# Editing a nanobody against an ArnR1-like winged helix-turn-helix protein

The target is an ArnR1-like winged helix-turn-helix domain-containing protein from the TACK group, possibly a single domain of it.

Target sequence: MTHEYRDRIYIRKDIILKLTEVGELNQTKLLSYCGLNIVKHKEILDDLEAKGFIEKFAEEWGSKSVTKYRVTEKGRQFSKMILEPYEEMFPRRGNKVS

Starting nanobody, numbered sequentially rather than by an antibody scheme: QVQLQESGGGLVQAGGSLRLSCAASGRTSGIILMGWYRQAPGKERELVATIFNNGVPSYADSVRGRFTIARDNAKNTVYLQMNSLNPEDTAVYYCNATVFFPGRGVLKDYWGQGTQVTVSS

This is the structural model for those sequences.
């Protein structure tokens, strides 16, 4: 592990918690609000989706459709059972996003 | 590393039942989630059912009420009881385990080789 990078589990928690707080966000806003870089961190977002912790949906805006993300029930359970206890045991100390 | 061995697939008539098993071996202590995905010919792999290490299950809408996932922690084995099968359930069923490595905060997936389920009309 490189201590120069934010632990990737905190990244997963930030994504899930931000979606829980806001309800839904497009990819650009989600990454921005979580302090993430698309080149480095898109794979984490894709993995959360592939595991069913978050999901994409289309929102209609006039004649156009915007793709957004939201957390699933499975994702909320993952946060409660794994992510929250992990951070209680290992609180972050201002590590940079990696 | 985790190895997954599926069993219980086969041919069954519509309305019938099958029970799939998936035994995990190797370094299983970090498994937080196990489950089943399936892939029908010409389709993408889809989630069927998962179960967390504390026994909480989750199901795809298409199988809710017909399929039941259960876990035997002593044997590191998950089961998928499939009832009221129809031809649309025909697919290769893959076992999946997600391992959490707390030191690095990393999730890693392991997959079985798949077991064929064929439902004839």

Nothing here is measured at the bench: every structure and every effect on binding is a model's prediction.

## CDR2 and CDR3

We begin with N54R in the binder's CDR2, which appears to boost predicted binding. Asn54 rests against the target's Met81, and so does the arginine. Elsewhere, the binder's Tyr37 picks up target Ala50, and its Val56 picks up target Gln77. No new salt bridge appears, so the benefit may come from a snugger fit overall. This variant becomes the current lead.

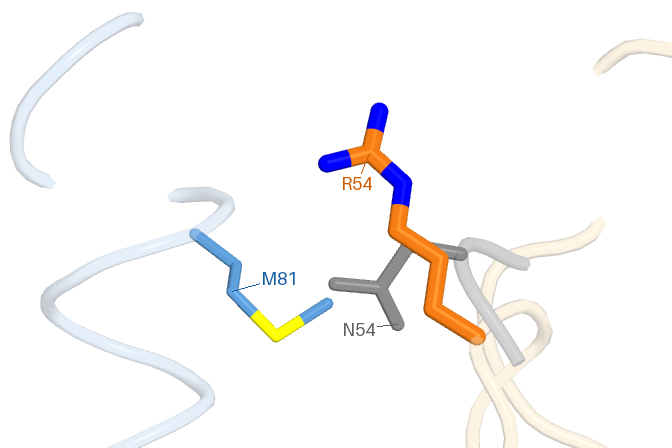
N54R beside target Met81, with the old side chain gray, the new one orange and the target's residues blue. Only one of the repeated predictions is pictured each time, with dashes for its possible hydrogen bonds; a bond that most other predictions lack is treated as absent in the text.

With S58G and F100Y, the modeled complex seems far more loosely bound. In the lead, Ser58 of CDR2 only grazes target Lys74, while Phe100 of CDR3 nestles among target Ile9, Ile82 and Tyr86. Glycine makes a backbone more flexible, and tyrosine brings a hydroxyl into greasy surroundings. The variant cannot be placed reliably on the target, and either edit could be responsible.

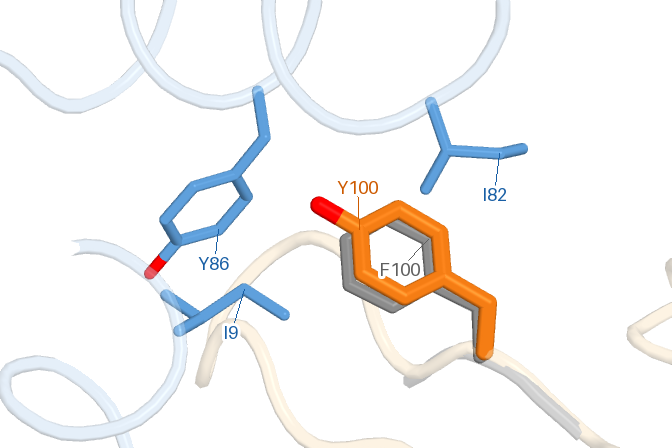
F100Y laid onto the earlier design's pose, with target Ile9, Ile82 and Tyr86.

Following R104D, L107I and D109K, all in CDR3, the complex shows severely impaired binding in the model. The binder's Arg104 skims target Tyr5, Arg6 and Tyr86; its Leu107 lies against target Ile9, Arg12 and Phe78; and its Asp109 forms a salt bridge with target Lys51. No dependable pose emerges. A lysine facing Lys51 is a natural suspect, but these edits can't be separated.

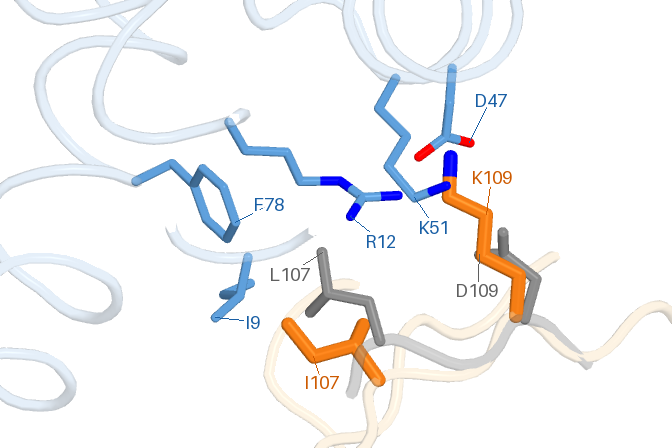
L107I and D109K laid onto the earlier design's pose, with target Ile9, Arg12, Asp47, Lys51 and Phe78.

## Single positions along CDR3

When G105K is modeled, the complex is strongly destabilized. The binder's Gly105 passes lightly over target Tyr5, Arg6, Ile9 and Tyr86, and with lysine there the binding mode becomes uncertain. Perhaps there is no room for a side chain, or the loop needs a bend that glycine makes most easily.

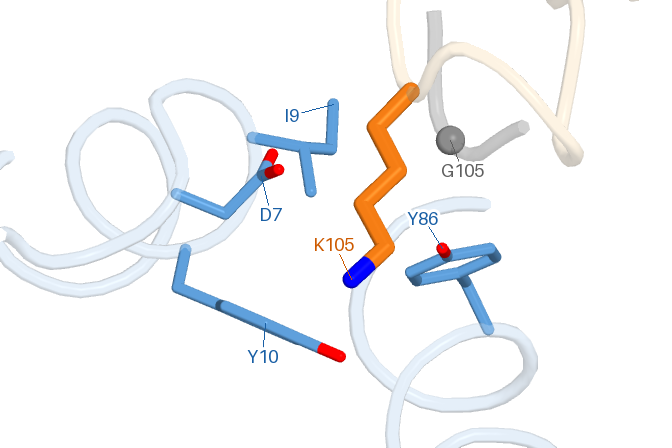
G105K with target Asp7, Ile9, Tyr10 and Tyr86.

By the calculations, F100Y alone appears to compromise binding badly. Again we get no trustworthy pose, so this edit is enough to account for the earlier loss alongside S58G. The only addition is a hydroxyl. I would infer that the patch formed by target Ile9, Ile82 and Tyr86 can't accommodate the extra length or the polarity.

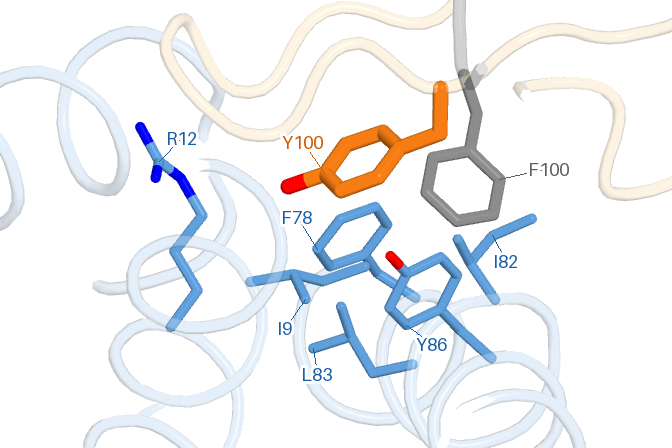
F100Y among target Ile9, Arg12, Phe78, Ile82, Leu83 and Tyr86.

With D109E, the predicted complex seems much more loosely bound. The binder's Asp109 pairs with target Lys51 while sitting close to the like-charged target Asp47. Glutamate keeps the charge and adds one methylene, yet the model can no longer settle on a pose. So charge alone isn't enough, and the reach of the side chain probably matters.

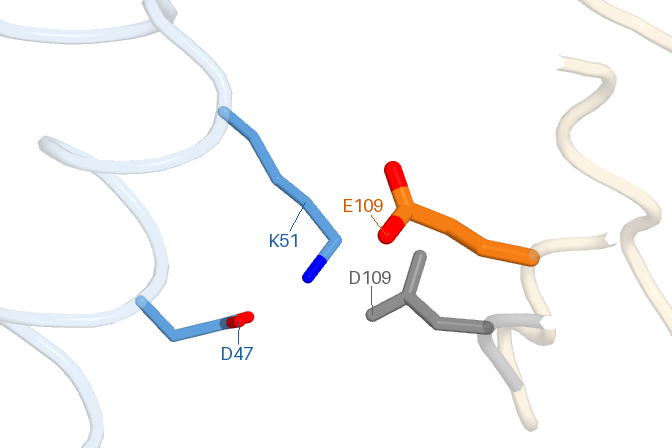
D109E near target Asp47 and Lys51.

Following P102K, the complex shows improved predicted binding. Proline and lysine alike just brush target Tyr86 and Phe90. The pose shifts, and the binder's Val56 lets go of target Gln77. Those contacts don't explain the gain, though releasing proline's rigid backbone may let the loop settle. We carry P102K forward.

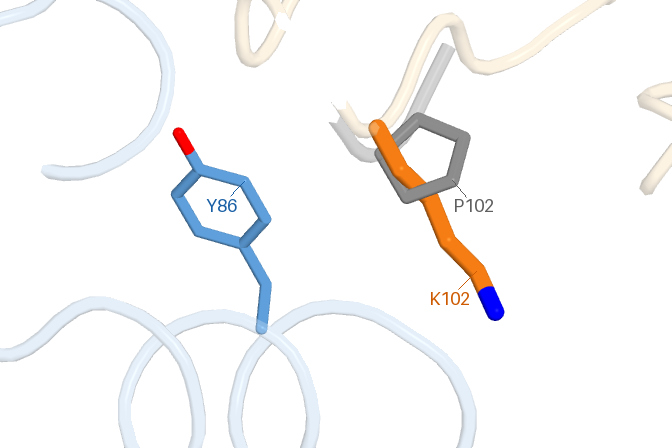
P102K beside target Tyr86.

## Both loops and the face around target Lys74

When T98D and K102G are modeled together, the complex is greatly destabilized, with no convincing placement. The binder's Thr98 leans on target Lys51, so an aspartate might seem a good partner, but it also adds an acid near the binder's own Asp109. Glycine at 102 removes the side chain next to target Tyr86 and loosens the loop. We can't apportion the blame.

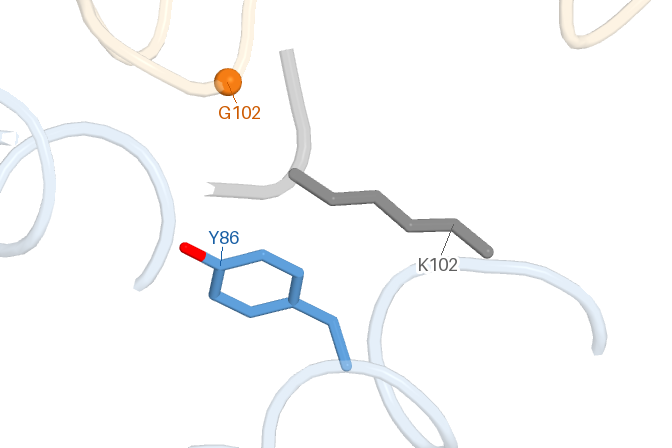
K102G beside target Tyr86.

In the model, T50S, G103I and L107I together appear to strengthen binding. Thr50 in CDR2 hydrogen-bonds to target Lys74, which the serine hardly reaches. Position 103, previously without a steady partner, now makes a backbone hydrogen bond to target Arg6. Ile107 keeps target Ile9 and Phe78 but gives up Arg12.

The pose shifts as well: the binder's Leu47 meets target Lys51, and its Val56 gains a backbone hydrogen bond to target Lys74. The new backbone bonds may outweigh the losses, but the credit belongs to the whole set. All three edits enter the current lead.

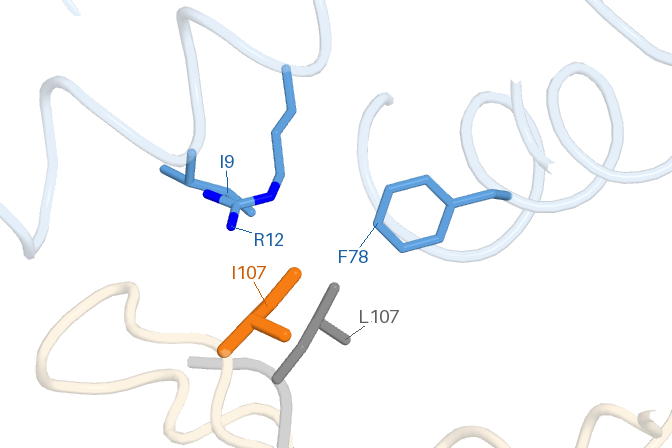
L107I with target Ile9, Arg12 and Phe78.

With S50E and V106Y, the computed complex seems more loosely bound. In the lead, Ser50 is near target Lys74 and Val106 rests on target Tyr5. The variant docks differently, with Glu50 forming a salt bridge to target Arg76 and Tyr106 lying against target Glu84. A new salt bridge need not be a gain when it comes with another pose.

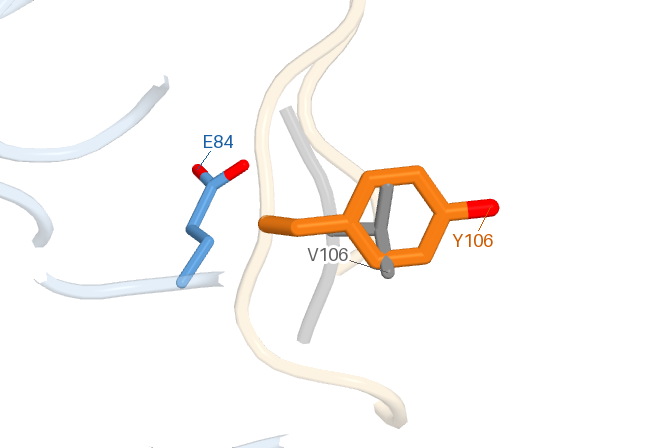
V106Y near target Glu84, with the old binder laid onto the new pose.

Following F52S and I107L, the complex shows sharply impaired predicted binding. Phe52 in CDR2 spreads across target Phe53, Lys74, Gln77, Phe78 and Met81, while Ile107 touches target Ile9 and Phe78. Now the nanobody relocates, putting Ser52 by target Tyr33 and Leu107 by target Leu25. Leucine served at 107 in earlier leads, so losing the aromatic ring is the likelier cause.

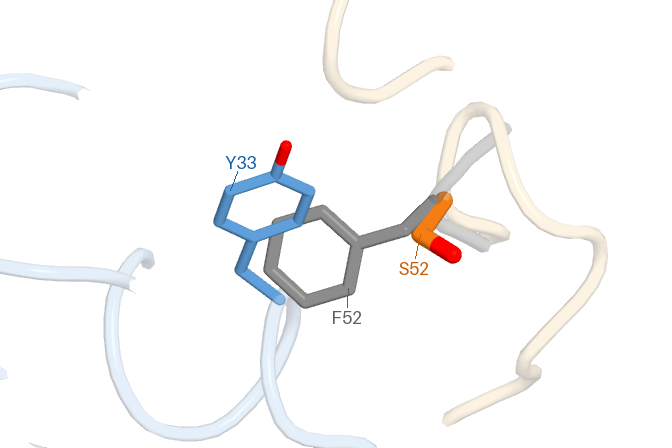
F52S near target Tyr33, with the old binder laid onto the new pose.

When S50A and F52Y are modeled, the complex is heavily destabilized. Again the pose changes: Ala50 loses even the light touch on target Lys74, and Tyr52 ends up against target Thr20 and Gly23. Both replacements at 52 add polarity and accompany a move off the original site. That suggests a need for a nonpolar ring, although neither is tested alone.

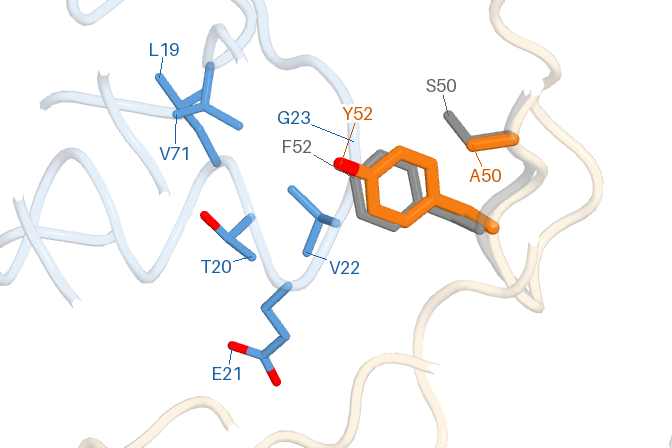
F52Y and S50A near target Leu19, Thr20, Glu21, Val22, Gly23 and Val71, with the old binder laid onto the new pose.

## The Tyr86 patch and the CDR3 tip

By the calculations, R54N with F100L appears to boost binding. Arg54 has by now drifted out of steady contact, and the restored asparagine meets target Met81 again. Leu100 keeps target Tyr86 but lacks phenylalanine's reach to Ile9 and Ile82.

Around them, the binder's Leu33 gains target Lys74, its Lys102 settles onto target Tyr86, and its Ile107 trades target Phe78 for Arg12. The binder's Phe52 loses target Phe53, and its Val56 loses the bond to Lys74. With so mixed a balance, neither edit can claim the gain, but a smaller nonpolar residue is evidently acceptable at 100. This is now the current lead.

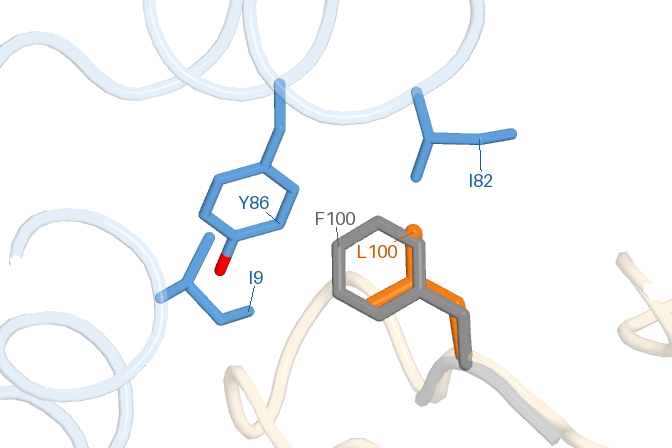
F100L with target Ile9, Ile82 and Tyr86.

With G105V, the modeled complex seems far more loosely bound. Valine makes real contact with target Ile9 and Tyr86, which glycine only skirts, but the binder's Ile103 loses its backbone hydrogen bond to target Arg6. Taken with G105K, this suggests that a side chain here, charged or greasy, disturbs how the loop lies.

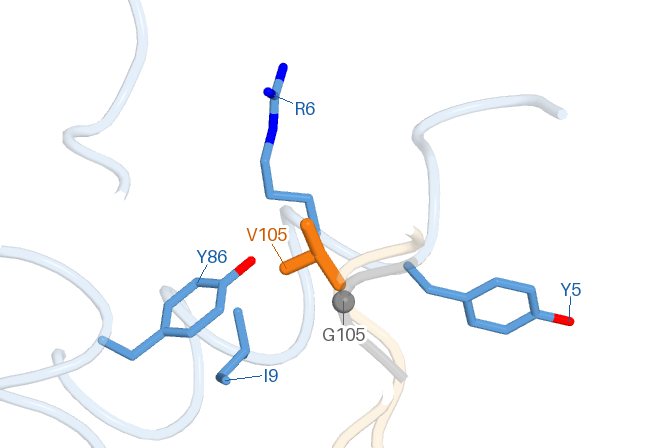
G105V with target Tyr5, Arg6, Ile9 and Tyr86.

Following L33W, G105L and D109Q, the complex shows greatly impaired binding in the prediction, and no reliable pose is found. Tryptophan adds bulk where Leu33 of CDR1 fits against target Phe53 and Lys74. Leucine replaces the sensitive binder glycine, and glutamine removes the charge that pairs with target Lys51. Any of these could contribute.

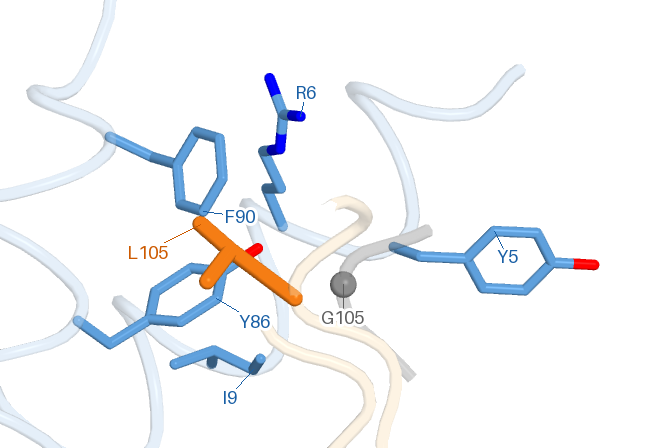
G105L laid onto the earlier design's pose, with target Tyr5, Arg6, Ile9, Tyr86 and Phe90.

When V106M is modeled, the complex is essentially unaffected. Methionine rests on target Tyr5 just as valine does, so this spot seems to accept either nonpolar shape without rewarding extra length. The lead keeps its valine.

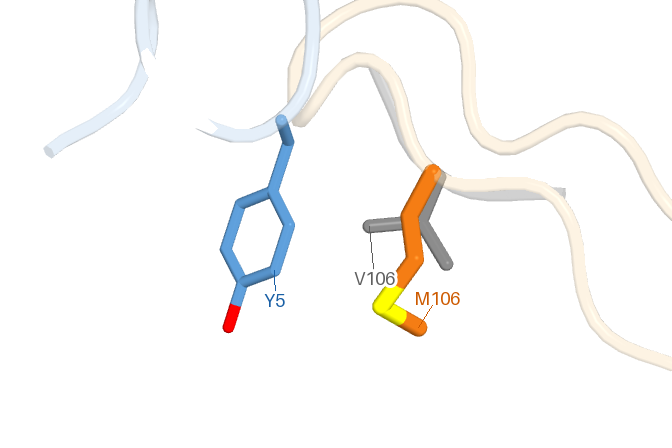
V106M against target Tyr5.

## CDR2 position 58 and the return strand of CDR3

In the model, S58Y with I107V appears to compromise binding. Tyr58 touches target Lys74, as Ser58 does in the current lead. The shorter Val107 holds target Arg12 but loses Ile9, and the binder's neighboring Val106 comes off target Tyr5. Thinner packing along CDR3 is a plausible cause, though the tyrosine may share in it.

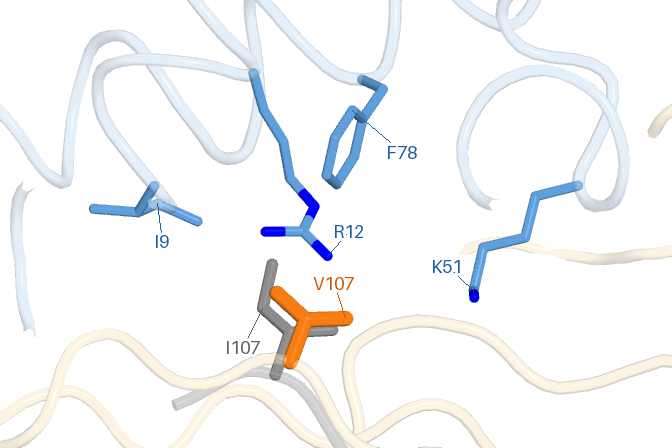
I107V with target Ile9, Arg12, Lys51 and Phe78.

With R104A, G105L and I107L, the predicted complex seems much more loosely bound and has no well-defined pose. The binder's Arg104 makes only glancing contact with target Thr2, Tyr5 and Arg6, and leucine is a familiar substitute for Ile107 against target Ile9 and Arg12. Suspicion falls on replacing Gly105, given the single edits there, but this variant doesn't isolate it.

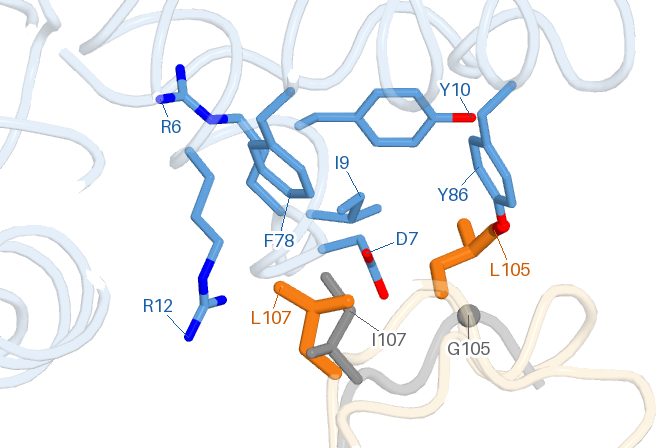
G105L and I107L with target Arg6, Asp7, Ile9, Tyr10, Arg12, Phe78 and Tyr86.

Following S58P, the complex shows improved predicted binding. Ser58 lies against target Lys74, whereas proline has no lasting target contact, and the binder's Leu33 also leaves Lys74. In exchange, the binder's Ser50 gains a backbone hydrogen bond to Lys74, and its Phe52 recovers target Phe53. The effect looks indirect, perhaps because proline restrains the backbone and reseats CDR2. We keep this edit.

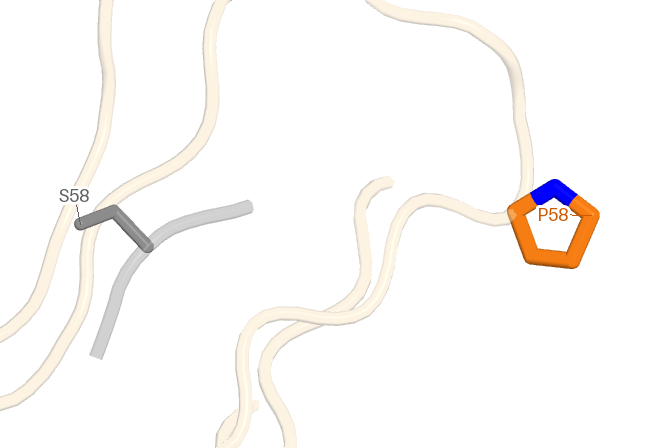
S58P, with the old binder laid onto the new pose and no target residue close enough to draw.

## What this target wants from a binder

That variant is the best overall, predicted to bind far better than the starting nanobody and with a confidently modeled interface. It carries T50S, S58P, F100L, P102K, G103I and L107I, with position 54 back at asparagine.

Final sequence: QVQLQESGGGLVQAGGSLRLSCAASGRTSGIILMGWYRQAPGKERELVASIFNNGVPPYADSVRGRFTIARDNAKNTVYLQMNSLNPEDTAVYYCNATVLFKIRGVIKDYWGQGTQVTVSS

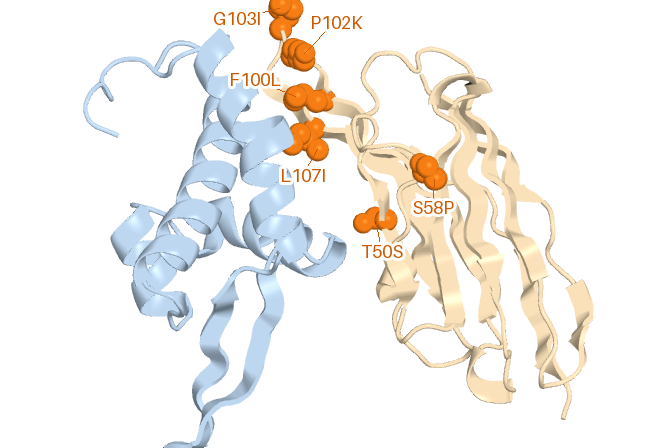
The whole final complex, with the target pale blue, the binder pale orange and the side chains that differ from the start as orange spheres.

The predictions favor a nonpolar center built on the binder's Phe52, which covers target Phe53, Lys74, Gln77, Phe78 and Met81. Beside it, the binder's Ile32 and Leu33 meet target Ile82 and Phe53. Target Lys74 takes a backbone hydrogen bond from binder Ser50 and a salt bridge from framework Asp61, with proline favored nearby at binder position 58. Target Lys51 is served by the binder's Thr98 and its short, acidic Asp109.

Along CDR3, the predictions favor leucine or phenylalanine at 100 against target Tyr86, and lysine over proline at 102, where it finally contacts target Tyr86 and Phe90 and makes a backbone hydrogen bond to Tyr86. The binder's Ile103 touches target Phe90 and makes a backbone hydrogen bond to Arg6. Position 105 should stay glycine, 106 takes valine or methionine against target Tyr5, and 107 suits isoleucine or leucine near target Arg12.

They argue most clearly against tyrosine at binder position 100, a side chain at 105, and lengthening Asp109 to glutamate. Polar replacements for Phe52 and shortening Ile107 also look unfavorable, though that evidence comes only from combined edits.